Scientist: The target is sporulation protein YabP from a Clostridiales bacterium: MEKNRQGGQSNVVLLAREKLTASGIYEVTGFDEMQIEAKTAQGLLLIRGSGLHIESFDAESGELAMTGRVDGLVYTDREQKRGFLAGLLR

The starting design is a 92-residue minibinder: MLDLFEERLKELGLEVEREEDRLNVKVKAKNQPIYLRVRERDGKLRAYQWYMKNGKLVIPLEEEIENPEEIDEAVEKFKKAIEEFKKEVEAQ

In silico complex, binder last:
């Protein structure tokens, strides 16, 4: 239900830097093998790494599951994405 | 190669967002989006398509594009994916 996510949090669990699950995800806005971008109640979540692959995303539960070597996690506001992201992608 | 892919997408009338070595396209039907991401690395492209069906992520295409000659085919695949997506969404 939408109400559970309005008051809730986006949580991320990273296991062994190779498996990641995240909650409170509304939309996957971009992904490739080096970068996954997803909207959360706490801002845009950027996941960077290598060999990244989305295993599943369920919009009703808000649960995202992915695999791959994770190098970093960043939350940003949407308007700041381009400048901040460009610095991280260097 | 990424410039050529971008040009072909724009020729279809699509709005293309470019971020350094990536292209992003989002097309909506009845407020539901289908996406394309194209990333350039080491002279090759990888293309990713995805959308949501019954609340779950669907990835109909992930492909590597090694030659410029393959770009027109890849763009045509996305054009067809948009058409099929629109039919599916509008039938619901």
């Amino acid at each position: 239900m939408e109400k559970n996510r309005q008051g809730g949090q986006s949580n991320v669990v990273l296991l062994a830097r190779e498996k990641l699950t995240a909650s409170g995800i509304y939309e996957v806005t971009g992904f490739d093998e080096m970068q996954i971008e997803a909207k959360t109640a706490q801002g845009l979540l950027l996941i960077r790494g290598s060999g990244l692959h989305i295993e599943s995303f369920d919009a009703e539960s808000g649960e995202l599951a992915m695999t791959g070597r994770v190098d970093g996690l960043v939350y940003t506001d949407r308007e700041q994405k381009r400048g901040f992201l460009a610095g991280l992608l260097r | 190669m990424l410039d050529l892919f971008e040009e072909r997408l724009k020729e279809l009338g699509l709005e293309v967002e470019r971020e350094e070595d990536r292209l992003n396209v989002k097309v909506k039907a009845k407020n539901q989006p289908i996406y394309l991401r194209v990333r350039e690395r080491d002279g090759k492209l990888r293309a990713y398509q995805w959308y949501m069906k019954n609340g779950k992520l669907v990835i109909p295409l992930e492909e590597e594009i090694e030659n410029p000659e393959e770009i027109d085919e890849a763009v045509e695949k996305f054009k067809k994916a948009i058409e099929e997506f629109k039919k599916e969404v509008e039938a619901q």

How does it sit?

Colleague: Its strands lie against the target's. Binder R22, R37, R39 and R41 form salt bridges with an acidic patch of target D32, E33 and E37. Binder Y48, W50 and I59 pack on target F31, while binder L57 packs on target I54 and F57 and pairs with the latter's backbone. Every structure and outcome here comes from computation, with no experimental confirmation.

Scientist: How do you rate the binder mutation K10->R?

Colleague: Neutral, most likely. Neither side chain at this first-helix position makes steady contact with the target.

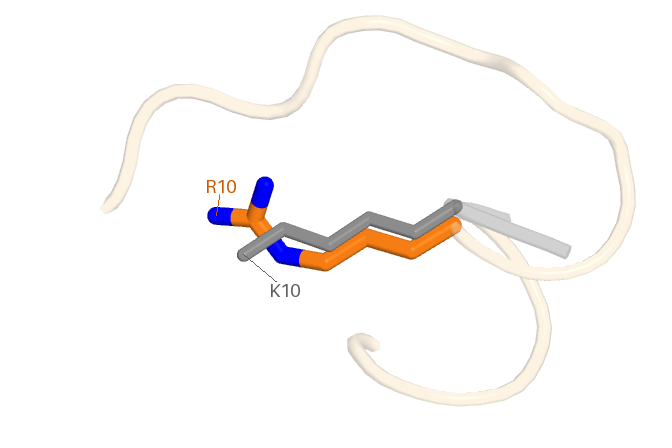
K10->R, with the old side chain gray and the new orange; target residues, blue in close-ups, are too distant to appear. Each close-up shows one of several predicted models, with close polar atoms joined by dashes; a bond that most other predictions lack is treated as absent in the text.

Scientist: Is L57->Q favourable or unfavourable?

Colleague: Unfavourable, the prediction says. Glutamine in the fifth strand keeps the backbone pairing and still touches target I54 and F57. Presumably its polar amide suits those hydrophobic neighbours less well than leucine does.

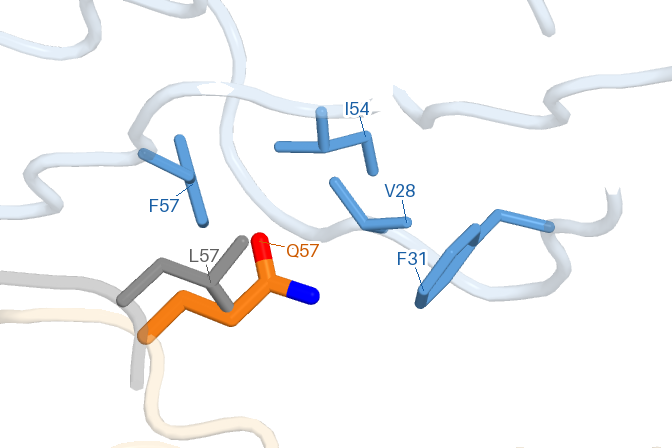
L57->Q with target V28, F31, I54 and F57.

Scientist: Is E17->R with L57->V worth synthesizing for tighter binding?

Colleague: No, it is predicted to bind far worse. Position 17, in the first strand, loses its salt bridge to target R82. The shorter valine touches target S56 and F57 but loses I54 and the backbone pairing. This step cannot apportion the damage.

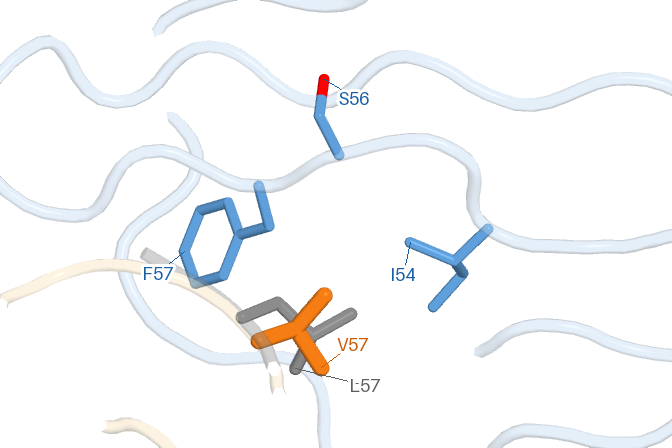
L57->V with target I54, S56 and F57.

Scientist: Does K80->R improve recognition of the target?

Colleague: No, predicted recognition is unaffected. This second-helix position has no steady target contact before or after.

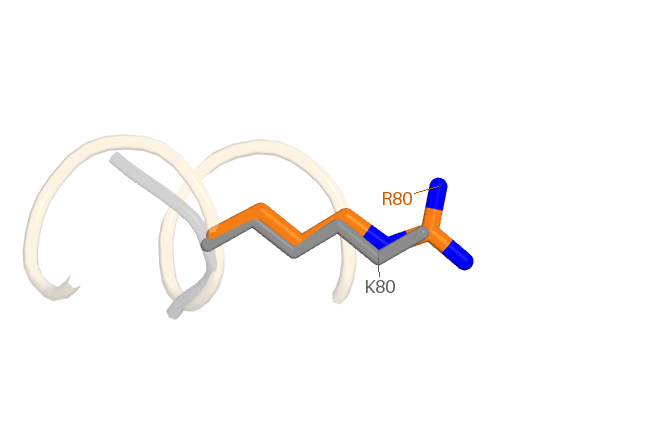
K80->R, the old binder overlaid on the new pose, with no target residue nearby.

Scientist: Would Y35->W with R37->K be preferred over the running best?

Colleague: No, the running best is expected to bind better. Both sit in the third strand. Tryptophan loses tyrosine's hydrogen bond and packing with target E27. Lysine keeps the salt bridge to target D32 but loses G30 and E37, perhaps because its single amino group cannot span two acids as arginine's broad tip does. Either mutation could be responsible.

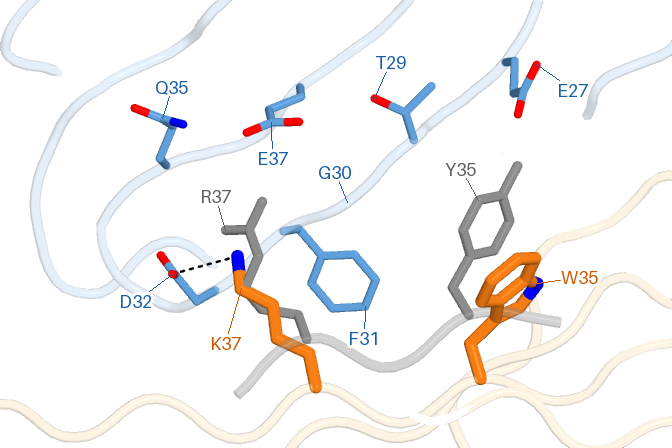
Y35->W and R37->K with target E27, G30, D32 and E37.

Scientist: How do you rate R22->M with R37->N?

Colleague: Harmful, most likely. Methionine in the second strand trades contacts with target D32 and Q35 for packing on L85, and asparagine only grazes target F31. Binder Y48 also loses a hydrogen bond to target E33. Removing two positive charges from the acidic patch plausibly explains the decline.

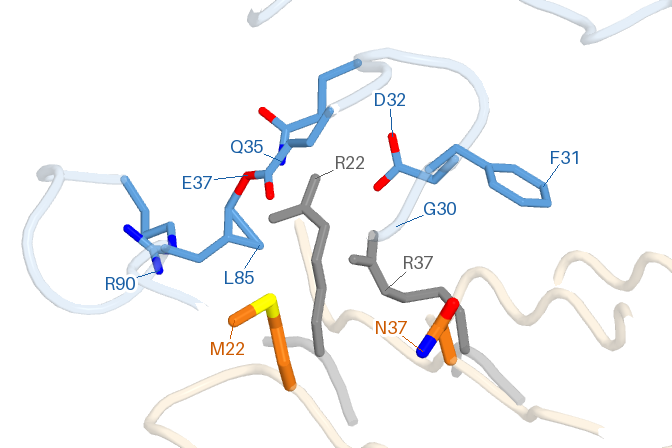
R22->M and R37->N with target F31, D32, Q35, E37 and L85.

Scientist: Is E7->R favourable or unfavourable?

Colleague: Neither; it looks neutral in the prediction. The charge reverses at a first-helix position with no lasting target contact.

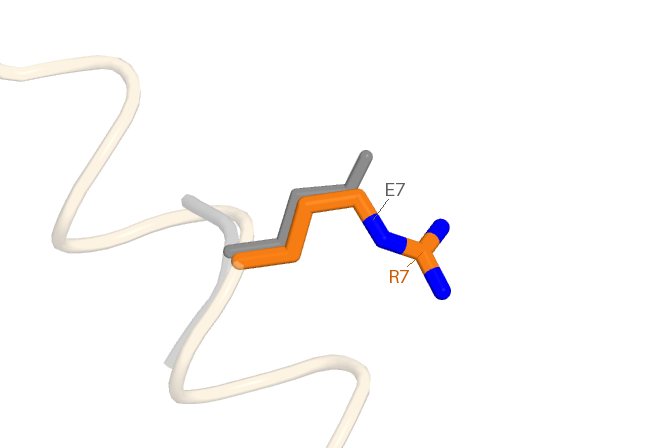
E7->R, with no target residue close enough to draw.

Scientist: Is R37->H with L57->F worth making?

Colleague: No, it probably binds far worse. Histidine packs on and hydrogen-bonds to target D32, but both of arginine's salt bridges go. Phenylalanine keeps leucine's contacts and adds target V28. That addition does not rescue the pair, and their separate effects are unknown.

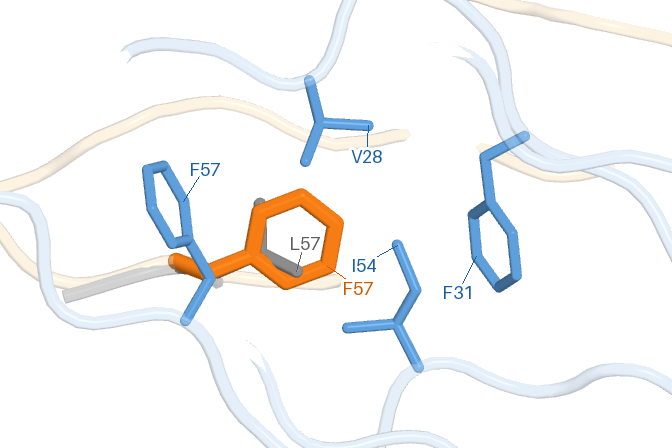
L57->F with target V28, F31, I54 and F57.

Scientist: Does R37->T improve recognition?

Colleague: No, predicted recognition worsens sharply. Short, neutral threonine cannot reproduce the salt bridges to target D32 and E37, but the complex is too uncertainly placed to read new contacts.

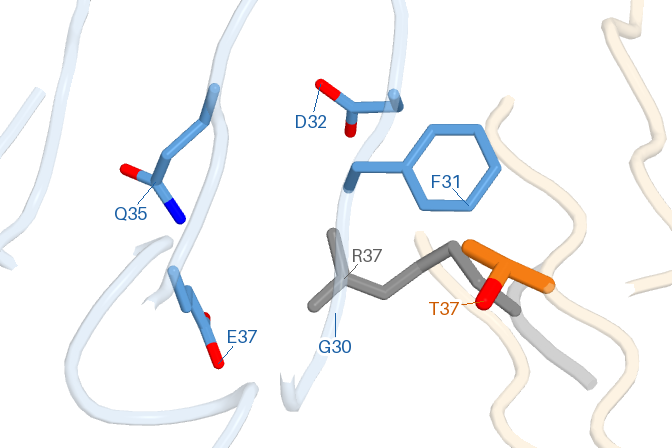
R37->T with target G30, F31, D32, Q35 and E37.

Scientist: Would E19->R be preferred over the running best?

Colleague: Yes, it is predicted to bind better and becomes the running best. This first-strand glutamate forms a salt bridge with target R82 but also lies near the like-charged target E37. Arginine makes no steady contact, so relief of that repulsion may contribute. Binder Y35 and R39 also gain packing on target T29 and M34, respectively.

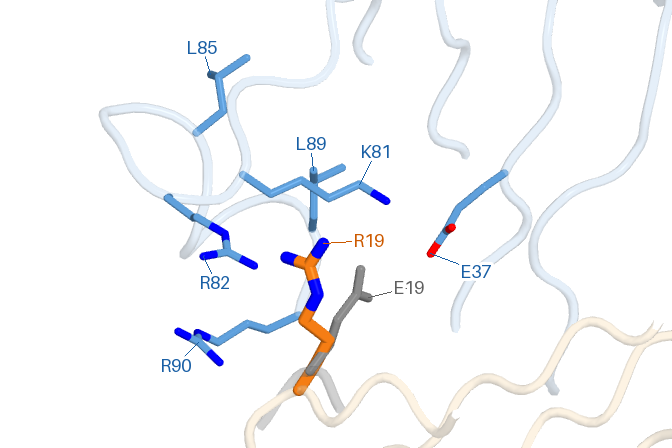
E19->R with target E37, K81 and R82.

Scientist: How do you rate N24->S with R37->N?

Colleague: Very harmful, most likely. Position 24, in the second strand, has no steady contact either way. Asparagine 37 touches target G30 and hydrogen-bonds to the F31 backbone, but loses both salt bridges. The pose shifts: binder R22 and R39 gain salt bridges, R41 loses one, and Y48 and W50 lose hydrogen bonds to the target's backbone. Neither mutation can be singled out.

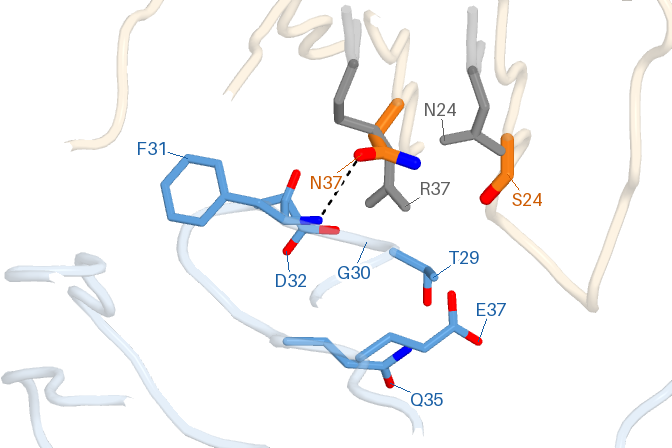
N24->S and R37->N with target G30, F31, D32 and E37.

Scientist: Is R19->E with F85->W favourable or unfavourable?

Colleague: Favourable, as predicted, and this becomes the running best. Position 19 returns to glutamate, and neither it nor position 85, in the second helix, holds a target contact before or after. Binder R22 gains a salt bridge to target D32 while R39 loses one, and Y35 lets go of target E27 and T29. The contacts do not explain the gain.

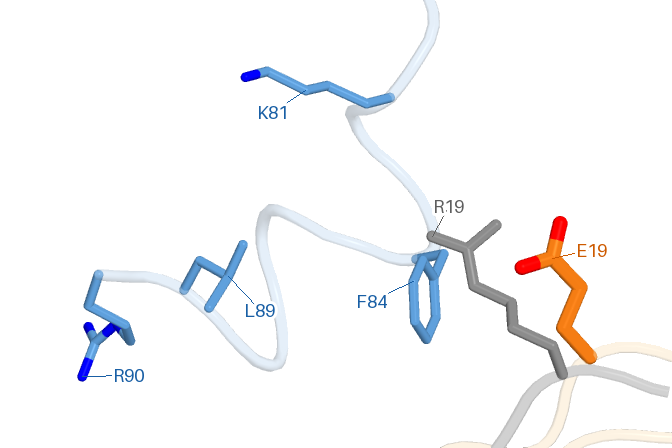
R19->E with target K81, F84, L89 and R90.

Scientist: Is R37->N alone worth synthesizing?

Colleague: Probably not; predicted binding looks unchanged, and R37 stays. Asparagine replaces arginine's packing and salt bridges with a hydrogen bond to the target F31 backbone. The pose shifts, and binder R22 picks up target E37 while R39 picks up D32. These arginines may compensate, so the earlier declines cannot simply be blamed on asparagine.

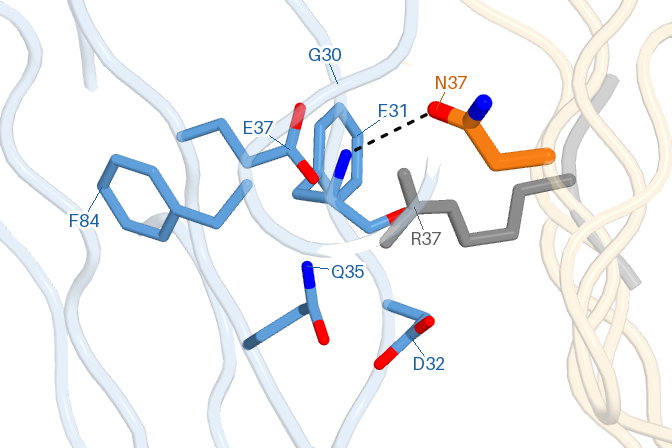
R37->N with target G30, F31, D32 and E37.

Scientist: Does G55->N with L57->M improve recognition?

Colleague: No, modelled recognition is about the same, so neither is kept. Asparagine in the loop preserves the backbone bond to target A59 and adds packing on E60. Methionine retains leucine's contacts and also reaches target V28 and F31. A long, flexible hydrophobic side chain seems tolerated, at least in this pair.

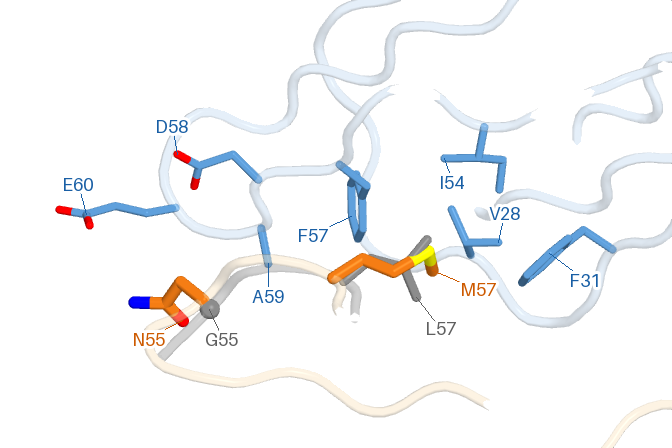
G55->N and L57->M with target V28, F31, I54, F57, A59 and E60.

Scientist: Would R46->E with L57->A be preferred?

Colleague: No, the running best is predicted to bind far better. Binder R46, in the fourth strand, packs on target E33, and glutamate puts a like charge there. Alanine touches only target F31, losing I54, F57 and the backbone pairing. The pose shifts, and binder Y48 loses its hydrogen bonds to target E33. Both mutations plausibly hurt.

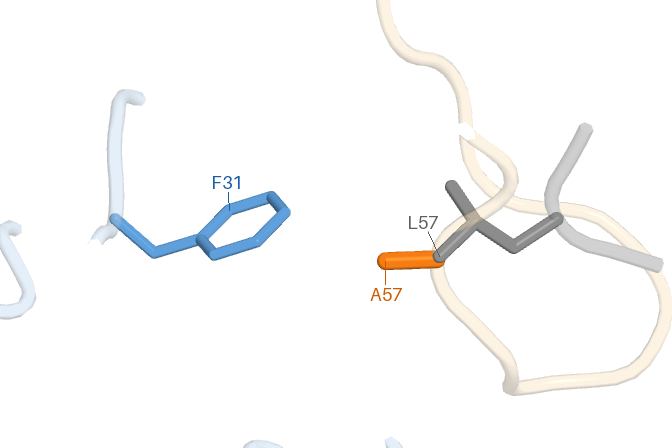
L57->A with target F31, the old binder overlaid on the new pose.

Scientist: How do you rate E20->P?

Colleague: Neutral, most likely. This loop position makes no steady target contact and seems to accommodate a rigid proline.

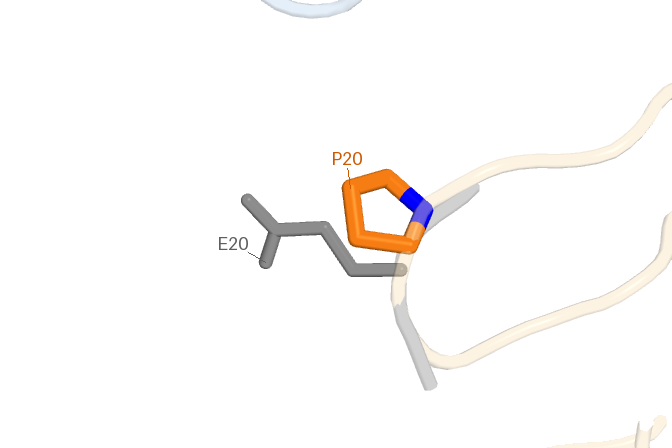
E20->P, with no target residue within drawing range.

Scientist: Is L57->V alone favourable or unfavourable?

Colleague: Strongly unfavourable in the prediction. Valine keeps its packing and backbone pairing with target F57 but swaps I54 for S56. New polar contacts with target E27 and K81 elsewhere do not make up for it. The likely problem is that valine is too short to fill the hydrophobic site.

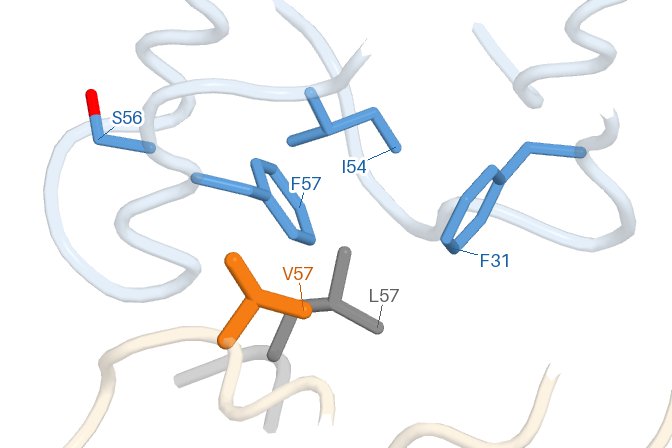
L57->V with target F31, I54, S56 and F57.

Scientist: Is R37->S with M52->V worth making?

Colleague: No, it probably binds much worse. Serine loses both salt bridges and only brushes target F31 and D32. Valine, in the fourth strand, still packs on target F57. The pose shifts and binder Y48 loses its hydrogen bonds to target E33. The contacts point toward position 37, though this step does not isolate it.

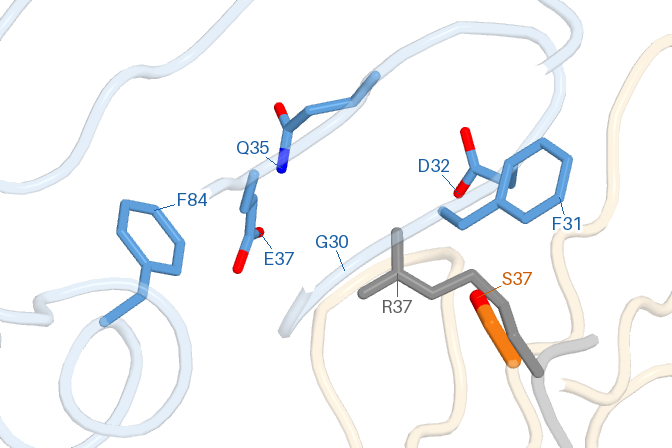
R37->S with target G30, F31, D32 and E37.

Scientist: Does R46->M improve recognition?

Colleague: No, predicted recognition worsens greatly. Methionine hardly meets target E33, and binder R37 and R41 lose packing on target F31 and M34, respectively, although R41 gains a salt bridge to E33. Arginine's positive charge probably matters beside this acid, even without a salt bridge of its own.

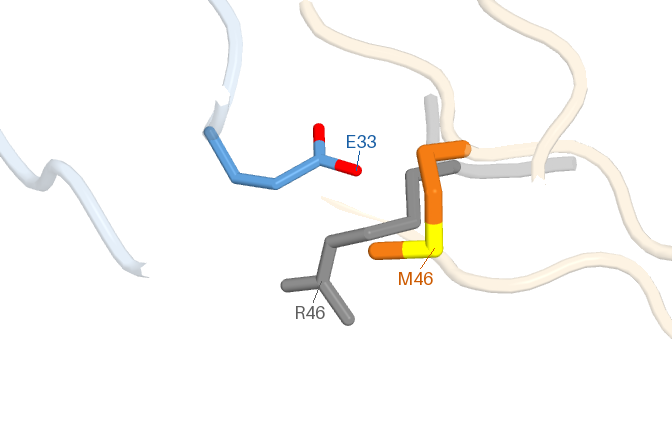
R46->M with target E33.

Scientist: Which design is best overall?

Colleague: The one from R19->E with F85->W: MLDLFEERLKELGLEVEREEDRLNVKVKAKNQPIYLRVRERDGKLRAYQWYMKNGKLVIPLEEEIENPEEIDEAVEKFKKAIEEWKKEVEAQ

Its modelled interface is confident, and it is predicted to bind far better than the start. Since position 19 reverts, F85->W is the only net difference. W85 makes no steady target contact, so it may act through the binder's own packing, though that is conjecture.

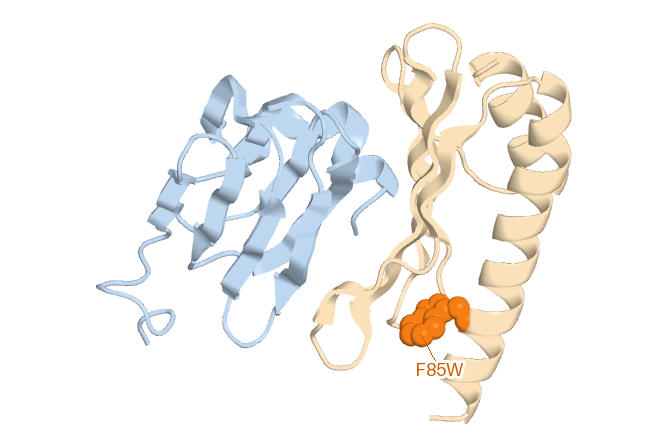
The whole final complex, target pale blue and binder pale orange, with the side chain that differs from the start as orange spheres.

Scientist: What does this target want from a binder?

Colleague: The predictions favour positive charge facing target D32, E33 and E37, supplied by binder R22, R37, R39, R41 and R46. Asparagine can stand in at 37 in one background, apparently with help from neighbouring arginines, but brings no gain.

They also favour a long hydrophobic side chain at binder 57, leucine or possibly methionine, against target I54 and F57. Around it, the best design has aromatic Y48 and W50, along with I59, on target F31, M52 on target F57, and K56 paired with target D58. Backbone hydrogen bonds from binder 55 and 57 secure the strand edge.

The predictions argue against short or polar side chains at binder 57, threonine at 37, and removing the positive charge at 46.